# Substitutions in a Minibinder Against a Bacterial Cupin

The target is a bacterial cupin type-2 domain-containing protein.

Target sequence: MASTAVEQSISIASVSADLPILKEATTSRVVVNNDVLRVVDFVFDAGQLLTEHASPKAVVVTLLEGEMEFDVAGETTLLSDGGMIYLAPGERHALRAVTPCRMRLVMVNV

Starting binder sequence: GPDKEKKYVFPIPLANGEKIVVYVTKKGNKVRLLAYYVDKDGEKEFAFSKKAENFPVTRESVVELTKQINPRYFENQ

The two are predicted to dock like this:
Amino acid sequence: MASTAVEQSISIASVSADLPILKEATTSRVVVNNDVLRVVDFVFDAGQLLTEHASPKAVVVTLLEGEMEFDVAGETTLLSDGGMIYLAPGERHALRAVTPCRMRLVMVNV
Amino acid sequence: GPDKEKKYVFPIPLANGEKIVVYVTKKGNKVRLLAYYVDKDGEKEFAFSKKAENFPVTRESVVELTKQINPRYFENQ
């Protein structure tokens, strides 16, 4: 997939150009993957959800487009364009797209 | 009966011992697809999920849908 050496810079003019939001679907695209970090874009139709789970990595979630309910530590945050969540390693979380959404995760090895 | 849930698994080989495995559940005219990318060491990563209606559950249709959703999995073949 999109695997790059840590020392080699890349630029991508548009990830969304070939990652459409599909009806009743959740899809993902690995954008960067190396020994330091992983960047993954997710796109959701309205109503799509990811049930509670956790990652051993530290994660920055950015909602690029849409409205999404994001549950962390018993609290629900309604994210909108540019909204962000930082997830500590092991923090359990869940989410539901209220509208069609585009989300970017940056996952850092710790 | 026609309302019983039917399950299918479609492994789709990729280059270098990698694959996409698509799990399909059909009940009546409703179909759910859940797919994982699997690397050469067997580690799984979410690829896509999708609901469809009247989707013909065949290897050909599943492969074509998978290619339409993310053709980049197939660029390194």
């Amino acid at each position: 997939m999109a695997s790059t050496a840590v020392e080699q810079s890349i630029s991508i003019a548009s990830v969304s150009a070939d990652l459409p939001i599909l009806k009743e679907a959740t899809t993902s695209r690995v954008v960067v993957n190396n020994d330091v970090l992983r960047v993954v874009d997710f796109v959701f139709d309205a109503g799509q959800l990811l049930t509670e789970h956790a990652s051993p990595k530290a994660v920055v979630v950015t909602l690029l487009e849409g409205e999404m309910e994001f549950d962390v530590a018993g609290e629900t945050t309604l994210l909108s364009d540019g909204g962000m969540i930082y997830l500590a390693p092991g923090e359990r979380h869940a989410l539901r797209a209220v509208t069609p959404c585009r989300m970017r995760l940056v996952m850092v090895n710790v | 009966g026609p309302d019983k849930e039917k399950k299918y698994v479609f492994p789709i080989p990729l280059a270098n011992g990698e694959k996409i495995v698509v799990y399909v559940t059909k009940k009546g005219n409703k179909v759910r697809l859940l797919a994982y990318y699997v690397d050469k060491d067997g580690e799984k990563e979410f690829a896509f999920s999708k609901k469809a209606e009247n989707f013909p559950v065949t290897r050909e249709s599943v492969v074509e849908l998978t290619k339409q959703i993310n053709p980049r999995y197939f660029e390194n073949q």

Every structure and outcome here is a computed prediction, and none has been measured.

## Candidate 1

Does the Glu45Arg/Ser49Glu variant retain less predicted affinity than the starting binder, its parent sequence?

Prediction: Yes, it retains less. On binder strand 4, Glu45 forms a salt bridge with target Arg38, whereas Arg45 brings like charges together. Glu49 keeps the backbone pairing with target Thr26, but binder Asn70 loses its hydrogen bond to the backbone of target Ser28. Repulsion is a plausible cause, although neither substitution is tested alone.

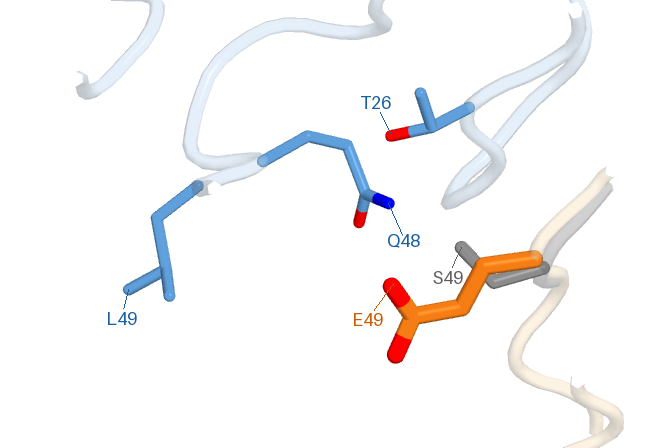
Ser49Glu is shown with target Thr26, Gln48 and Leu49, with the old side chain gray, the new one orange and target residues blue. The close-ups each come from a single predicted structure, whose polar contacts are dashed; the text goes by what most predictions agree on, which may be fewer bonds.

## Candidate 2

Hypothetically, would Phe46Ile/Arg72Met/Tyr73Arg make binding worse or better?

Prediction: Far worse. In the parent sequence, Phe46 rests against target Thr26, Thr27, Ser28 and Phe42, while Arg72 and Tyr73 on helix 2 touch target Arg29 and Met1, respectively. The variant cannot be placed reliably on the target. Losing the broad ring at 46 may contribute, but there are no new contacts to compare.

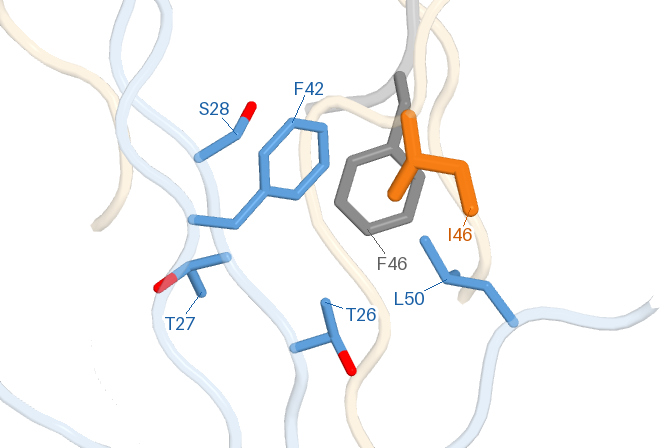
Phe46Ile is shown with target Thr26, Thr27, Ser28 and Phe42.

## Candidate 3

Which better describes the modelled Phe46Tyr/Ala47Ser variant: a stronger binder than the parent sequence, or a weaker one?

Prediction: A weaker one. Both strand 4 positions keep their backbone hydrogen bonds to target Ser28. Tyr46 adds a bond to the backbone of target Thr26 but loses contact with target Thr27, and binder Asn70 releases target Ser28. The added hydroxyls may cost more to bury than they repay.

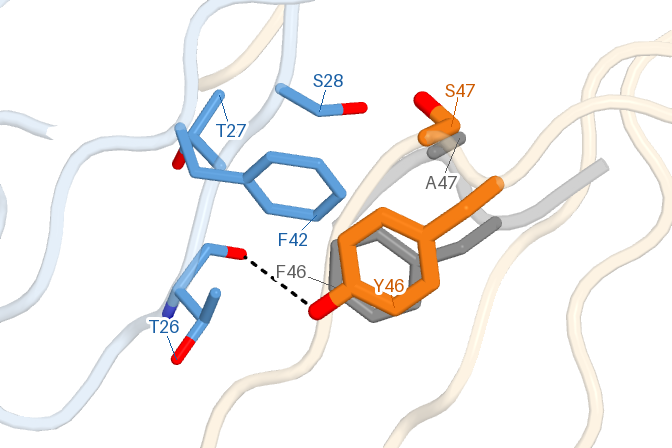
Phe46Tyr/Ala47Ser is shown with target Thr26, Thr27, Ser28 and Phe42.

## Candidate 4

What would you expect if Lys51Ala/Asn70Ser/Arg72Lys were applied to the binder?

Prediction: Expect weaker binding. Ala51 keeps the backbone pairing with target Glu24 but lacks lysine's packing against it. Ser70, in a loop, and Lys72 make no lasting contact, leaving target Ser28 and Arg29. Binder Ala47 also loses its bonds to target Ser28, so the smaller side chains may loosen neighbouring parts of the interface.

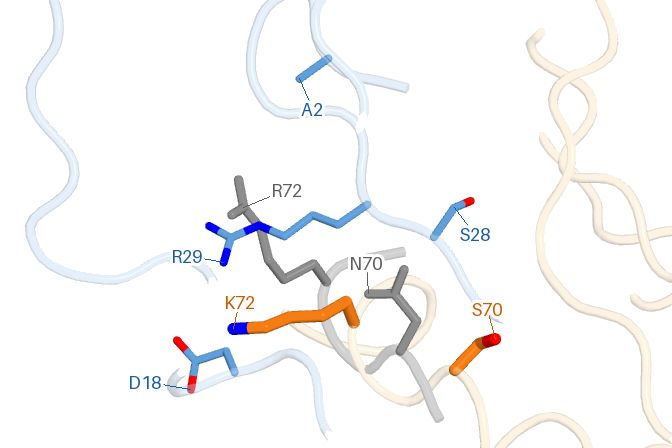
Asn70Ser/Arg72Lys is shown with target Asp18, Ser28 and Arg29.

## Candidate 5

Is the Lys50Arg/Lys51Tyr/Tyr73Arg variant expected to keep, gain or lose binding?

Prediction: It is likely to lose binding. Arg50 reproduces lysine's hydrogen bond to the backbone of target Lys23 and its contact with target Ala25. Tyr51, however, holds target Glu24 only through the backbone, and Arg73 merely grazes target Met1. Binder Asn70 and Arg72 lose contacts too, and new ones elsewhere, with target Met1 and Val30, apparently do not compensate.

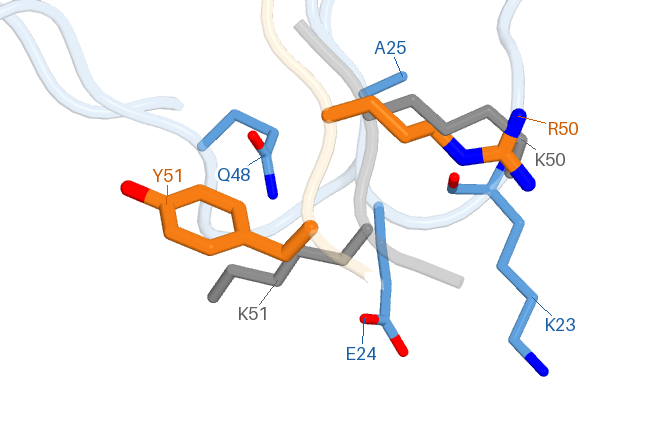
Lys50Arg/Lys51Tyr is shown with target Lys23, Glu24 and Ala25.

## Candidate 6

Does the Glu45Met/Thr66Val variant retain less predicted affinity than the parent sequence?

Prediction: No, it holds more, and it becomes the parent sequence. Met45 gives up the salt bridge and instead lies against target Arg38 and Met1. Position 66, on helix 1, makes no lasting target contact before or after. Binder Ile69 and Asn70 now engage target Arg29, while Asn70 loses its bond to target Ser28 and helix 2 loses packing. Methionine may suit the hydrocarbon stem of target Arg38, but the gain belongs to the pair.

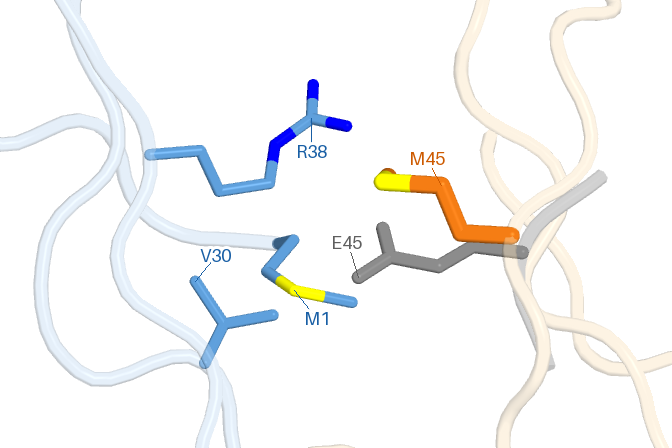
Glu45Met is shown with target Met1, Val30 and Arg38.

## Candidate 7

Hypothetically, would Glu18Arg/Ser49Asn worsen binding or improve it?

Prediction: Neither; binding stays about the same, and the parent sequence stands. On strand 2, Arg18 loses glutamate's hydrogen bond to the backbone of target Met1, which binder Met45 also leaves. Asn49 preserves the backbone pairing with target Thr26. This suggests that contacts with target Met1 matter little.

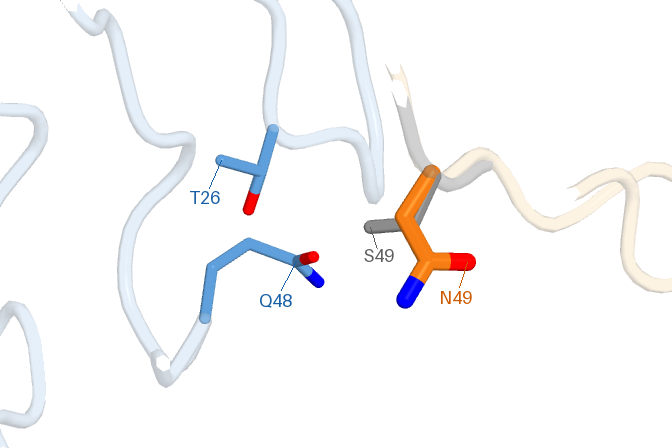
Ser49Asn is shown with target Thr26 and Gln48.

## Candidate 8

Which better describes the modelled Arg72Trp variant: a stronger binder than the parent sequence, or a weaker one?

Prediction: A stronger binder, and Trp72 is carried forward. Arg72 forms a salt bridge with target Asp18 but sits near the positive target Arg29. Trp72 instead settles against target Leu19 and Arg29. Relieving repulsion and adding a broad aromatic surface probably outweigh losing the salt bridge and the contacts of binder Ile69 and Asn70 with target Arg29.

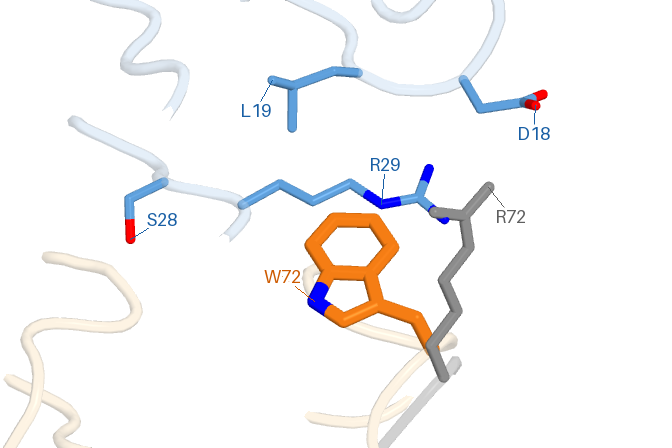
Arg72Trp is shown with target Asp18, Leu19 and Arg29.

## Candidate 9

What would you expect from applying Ala47Leu/Phe48Thr/Trp72Tyr?

Prediction: Expect much weaker binding. Leu47 keeps the backbone bonds to target Ser28, but Thr48 only brushes target Thr27, where Phe48 rests in the parent sequence. Tyr72 reaches target Arg29 but not Leu19. Reduced packing at both sites may explain the drop, despite a new hydrogen bond from binder Tyr73 to the backbone of target Val30.

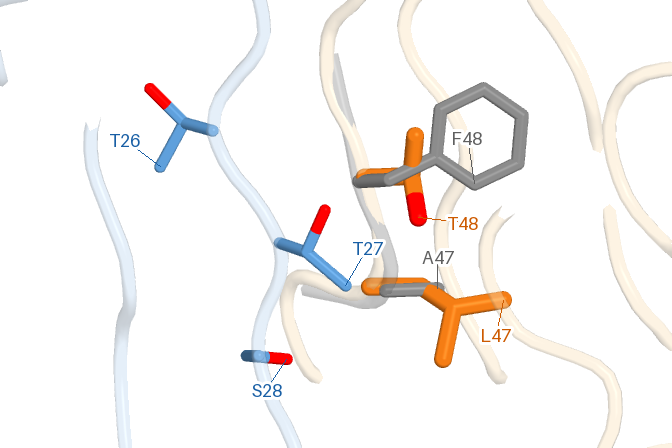
Ala47Leu/Phe48Thr is shown with target Thr26, Thr27 and Ser28.

## Candidate 10

Is the Lys6Glu/Val66Thr/Asn70Gln variant expected to keep, gain or lose binding?

Prediction: It is likely to gain binding, and it becomes the parent sequence. Asn70 only skims target Thr27 and Ser28, whereas Gln70, one methylene longer, hydrogen-bonds to the latter's backbone. Position 6 on strand 1 and the restored Thr66 make no lasting target contact, and binder Phe46 and Phe48 ease off target Thr27. Glutamine's reach is a plausible explanation, but its effect is not isolated.

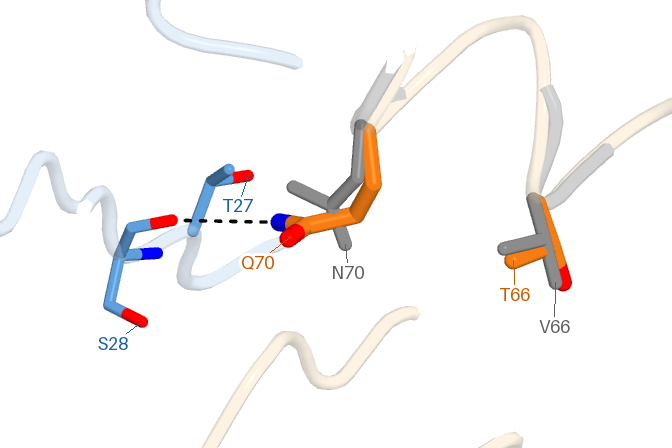
Val66Thr/Asn70Gln is shown with target Thr27 and Ser28.

## Candidate 11

Does the Phe48Ala variant retain less predicted affinity than the parent sequence?

Prediction: Yes, it retains less. Phe48 hardly meets the target, while Ala48 does sit against target Thr27. Yet despite some new contacts nearby, binder Phe46 loses its packing and hydrogen bond with target Ser28, and binder Met45 leaves target Val30. The ring at 48 may therefore help position strand 4.

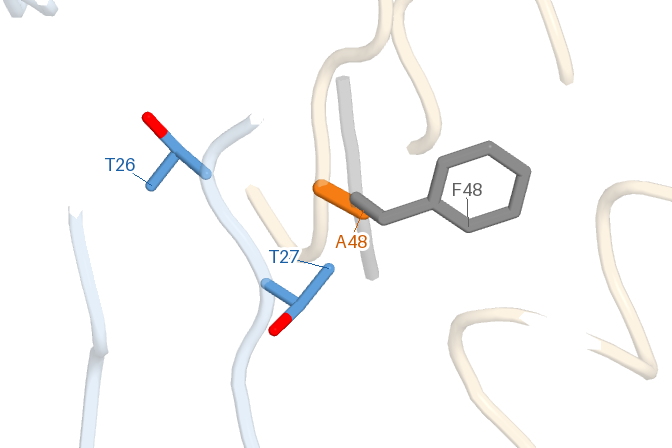
Phe48Ala is shown with target Thr26 and Thr27.

## Candidate 12

Hypothetically, would Ala47Val/Trp72Arg/Glu75Lys make binding worse or better?

Prediction: Worse. Val47 keeps the backbone bonds to target Ser28, and position 75 on helix 2 has no lasting target contact either way. Arg72 bonds to the backbone of target Asp18, but abandons target Leu19 and returns a positive charge beside target Arg29. That agrees with candidate 8, though the other substitutions may contribute.

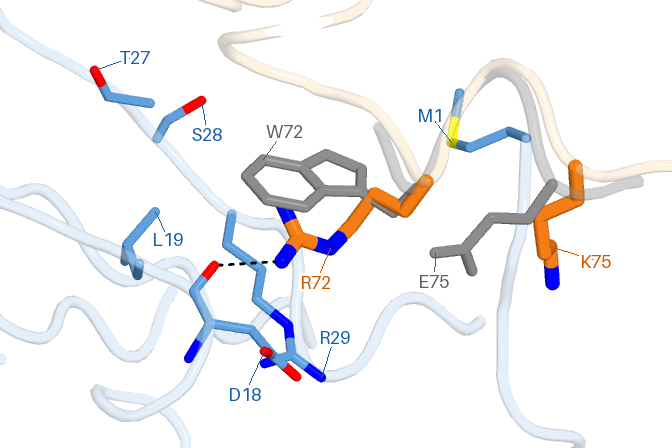
Trp72Arg/Glu75Lys is shown with target Asp18, Leu19 and Arg29.

## Candidate 13

Which better describes the modelled Lys50Trp variant: a stronger binder than the parent sequence, or a weaker one?

Prediction: A much weaker one. Like lysine, Trp50 bonds to the backbone of target Lys23 and touches target Ala25, and it also reaches target Leu22. Binder Phe46 loses packing against target Ser28. The bulky ring may disturb strand 4, but the contacts do not explain so large a loss.

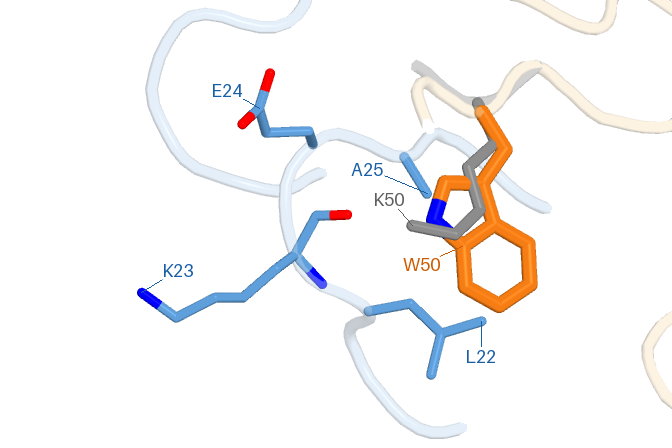
Lys50Trp is shown with target Leu22, Lys23, Glu24 and Ala25.

## Candidate 14

What would you expect if Ser49His were applied to the binder?

Prediction: Expect much weaker binding. His49 keeps the backbone pairing with target Thr26, and binder Phe46 and Gln70 gain contact with target Thr27, so the contacts leave the result unexplained. Since asparagine appears tolerated in candidate 7, this position may prefer a small, neutral polar side chain.

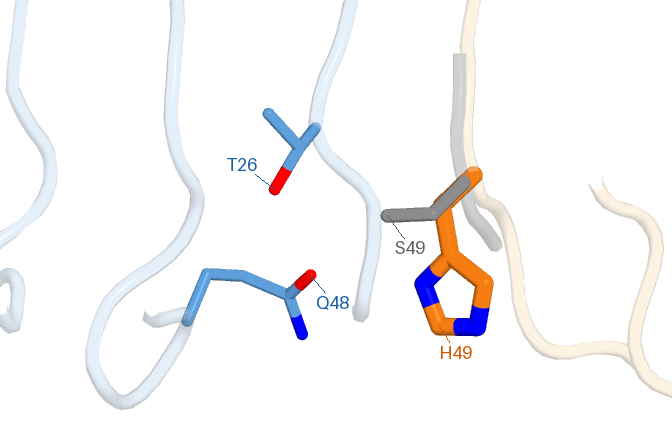
Ser49His is shown with target Thr26 and Gln48.

## Candidate 15

Is the Asn76Ile variant expected to keep, gain or lose binding?

Prediction: It is likely to lose binding. Neither residue at this loop position near the binder's C-terminus contacts the target consistently. Binder Phe46 and Phe48 gain contact with target Thr27, which does not account for the loss.

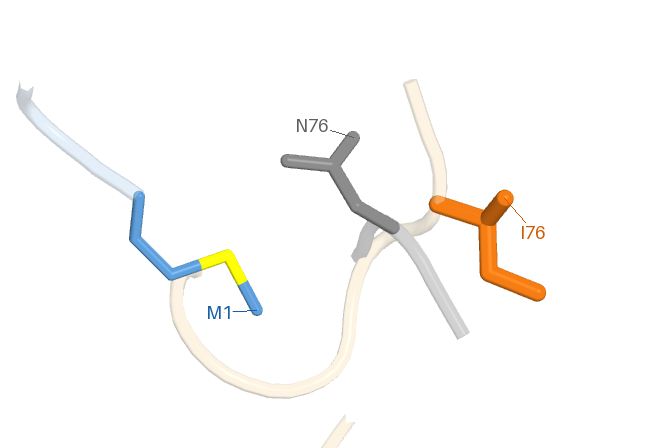
Asn76Ile is shown with target Met1.

## Candidate 16

Does the Phe46Ser/Ile69Thr/Trp72Arg variant retain less predicted affinity than the parent sequence?

Prediction: Yes, far less. In the parent sequence, Phe46 meets target Thr26, Ser28 and Phe42; Ile69 on helix 1 meets target Leu22 and Thr27; and Trp72 meets target Leu19 and Arg29. With all three made polar, no reliable bound arrangement emerges, probably because so much hydrophobic surface disappears.

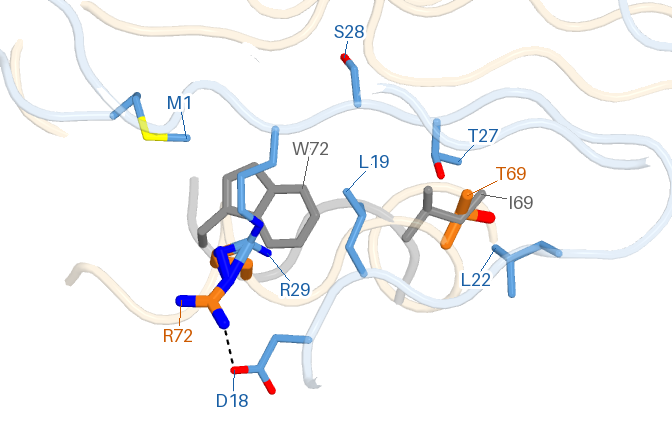
Ile69Thr/Trp72Arg is shown with target Leu19, Leu22, Thr27 and Arg29.

## Candidate 17

Hypothetically, would Phe46Gln/Phe48His/Ile69Asn worsen binding or improve it?

Prediction: It would worsen binding greatly. Gln46 keeps the backbone bond to target Ser28 but none of the ring's packing. Asn69 still touches target Leu22 but leaves Thr27, and binder Lys51 and Gln70 lose their hydrogen bonds. His48 bonds to target Thr26 and Thr27, and salt bridges form with target Arg38 and Lys57, but these polar gains seem a poor exchange.

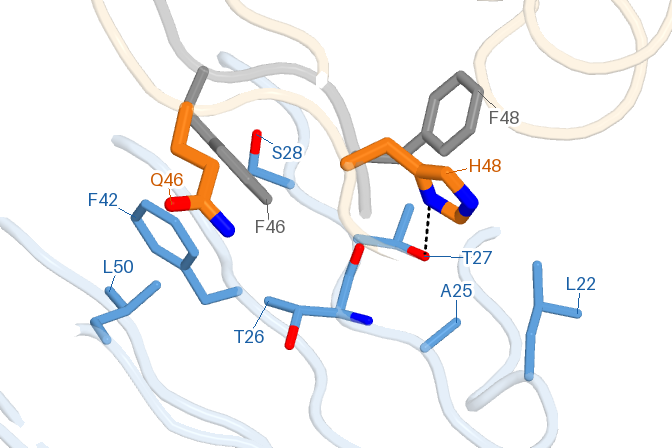
Phe46Gln/Phe48His is shown with target Thr26, Thr27, Ser28 and Phe42.

## Candidate 18

Which better describes the modelled Phe48Leu/Lys51Arg/Trp72Leu variant: a stronger binder than the parent sequence, or a weaker one?

Prediction: A much weaker one. Leu48 gains contact with target Thr27, but Arg51 holds target Glu24 only through the backbone. Leu72 loses target Leu19 and scarcely reaches target Arg29. Hydrophobicity alone may be insufficient at 72, although the three effects cannot be separated.

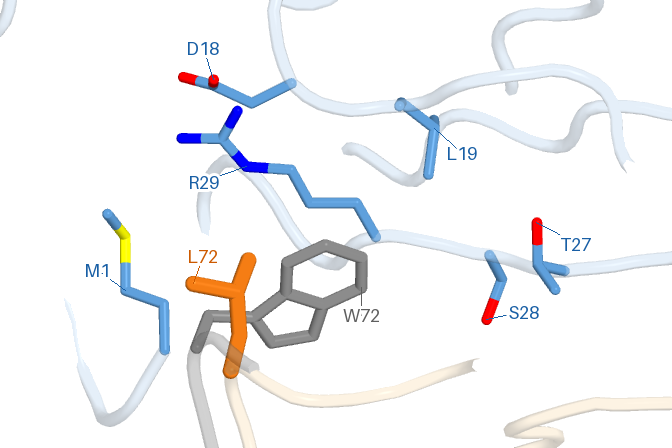
Trp72Leu is shown with target Asp18, Leu19 and Arg29.

## The final design

Candidate 10 is the best overall and is predicted to bind far better than the starting binder, with a confidently modelled interface. It carries Lys6Glu/Glu45Met/Asn70Gln/Arg72Trp.

Final binder sequence: GPDKEEKYVFPIPLANGEKIVVYVTKKGNKVRLLAYYVDKDGEKMFAFSKKAENFPVTRESVVELTKQIQPWYFENQ

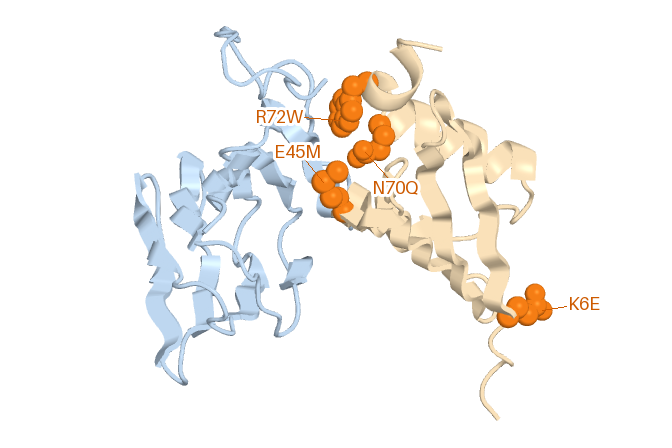
The final complex shows the target in pale blue and the binder in pale orange, with side chains that differ from the start as orange spheres.

## What this target wants from a binder

The predictions favor a binder strand that pairs with the target's backbone, joining binder Ala47, Ser49 and Lys51 to target Ser28, Thr26 and Glu24, respectively. Around that pairing they favor hydrophobic side chains: Met45 against target Val30 and Arg38, Phe46 against target Phe42, Ile69 against target Leu22, and Trp72 across target Leu19 and Arg29. Binder Gln70 and Lys50 add hydrogen bonds to the target backbone. Of the retained substitutions, only Arg72Trp is supported in isolation.

The predictions also favor keeping binder Phe48 and Asn76, though they make little direct contact, and a small polar residue at 49. They disfavor histidine at 49, tryptophan at 50, positive charge beside target Arg29 or Arg38, and trading hydrophobic packing for polar contacts.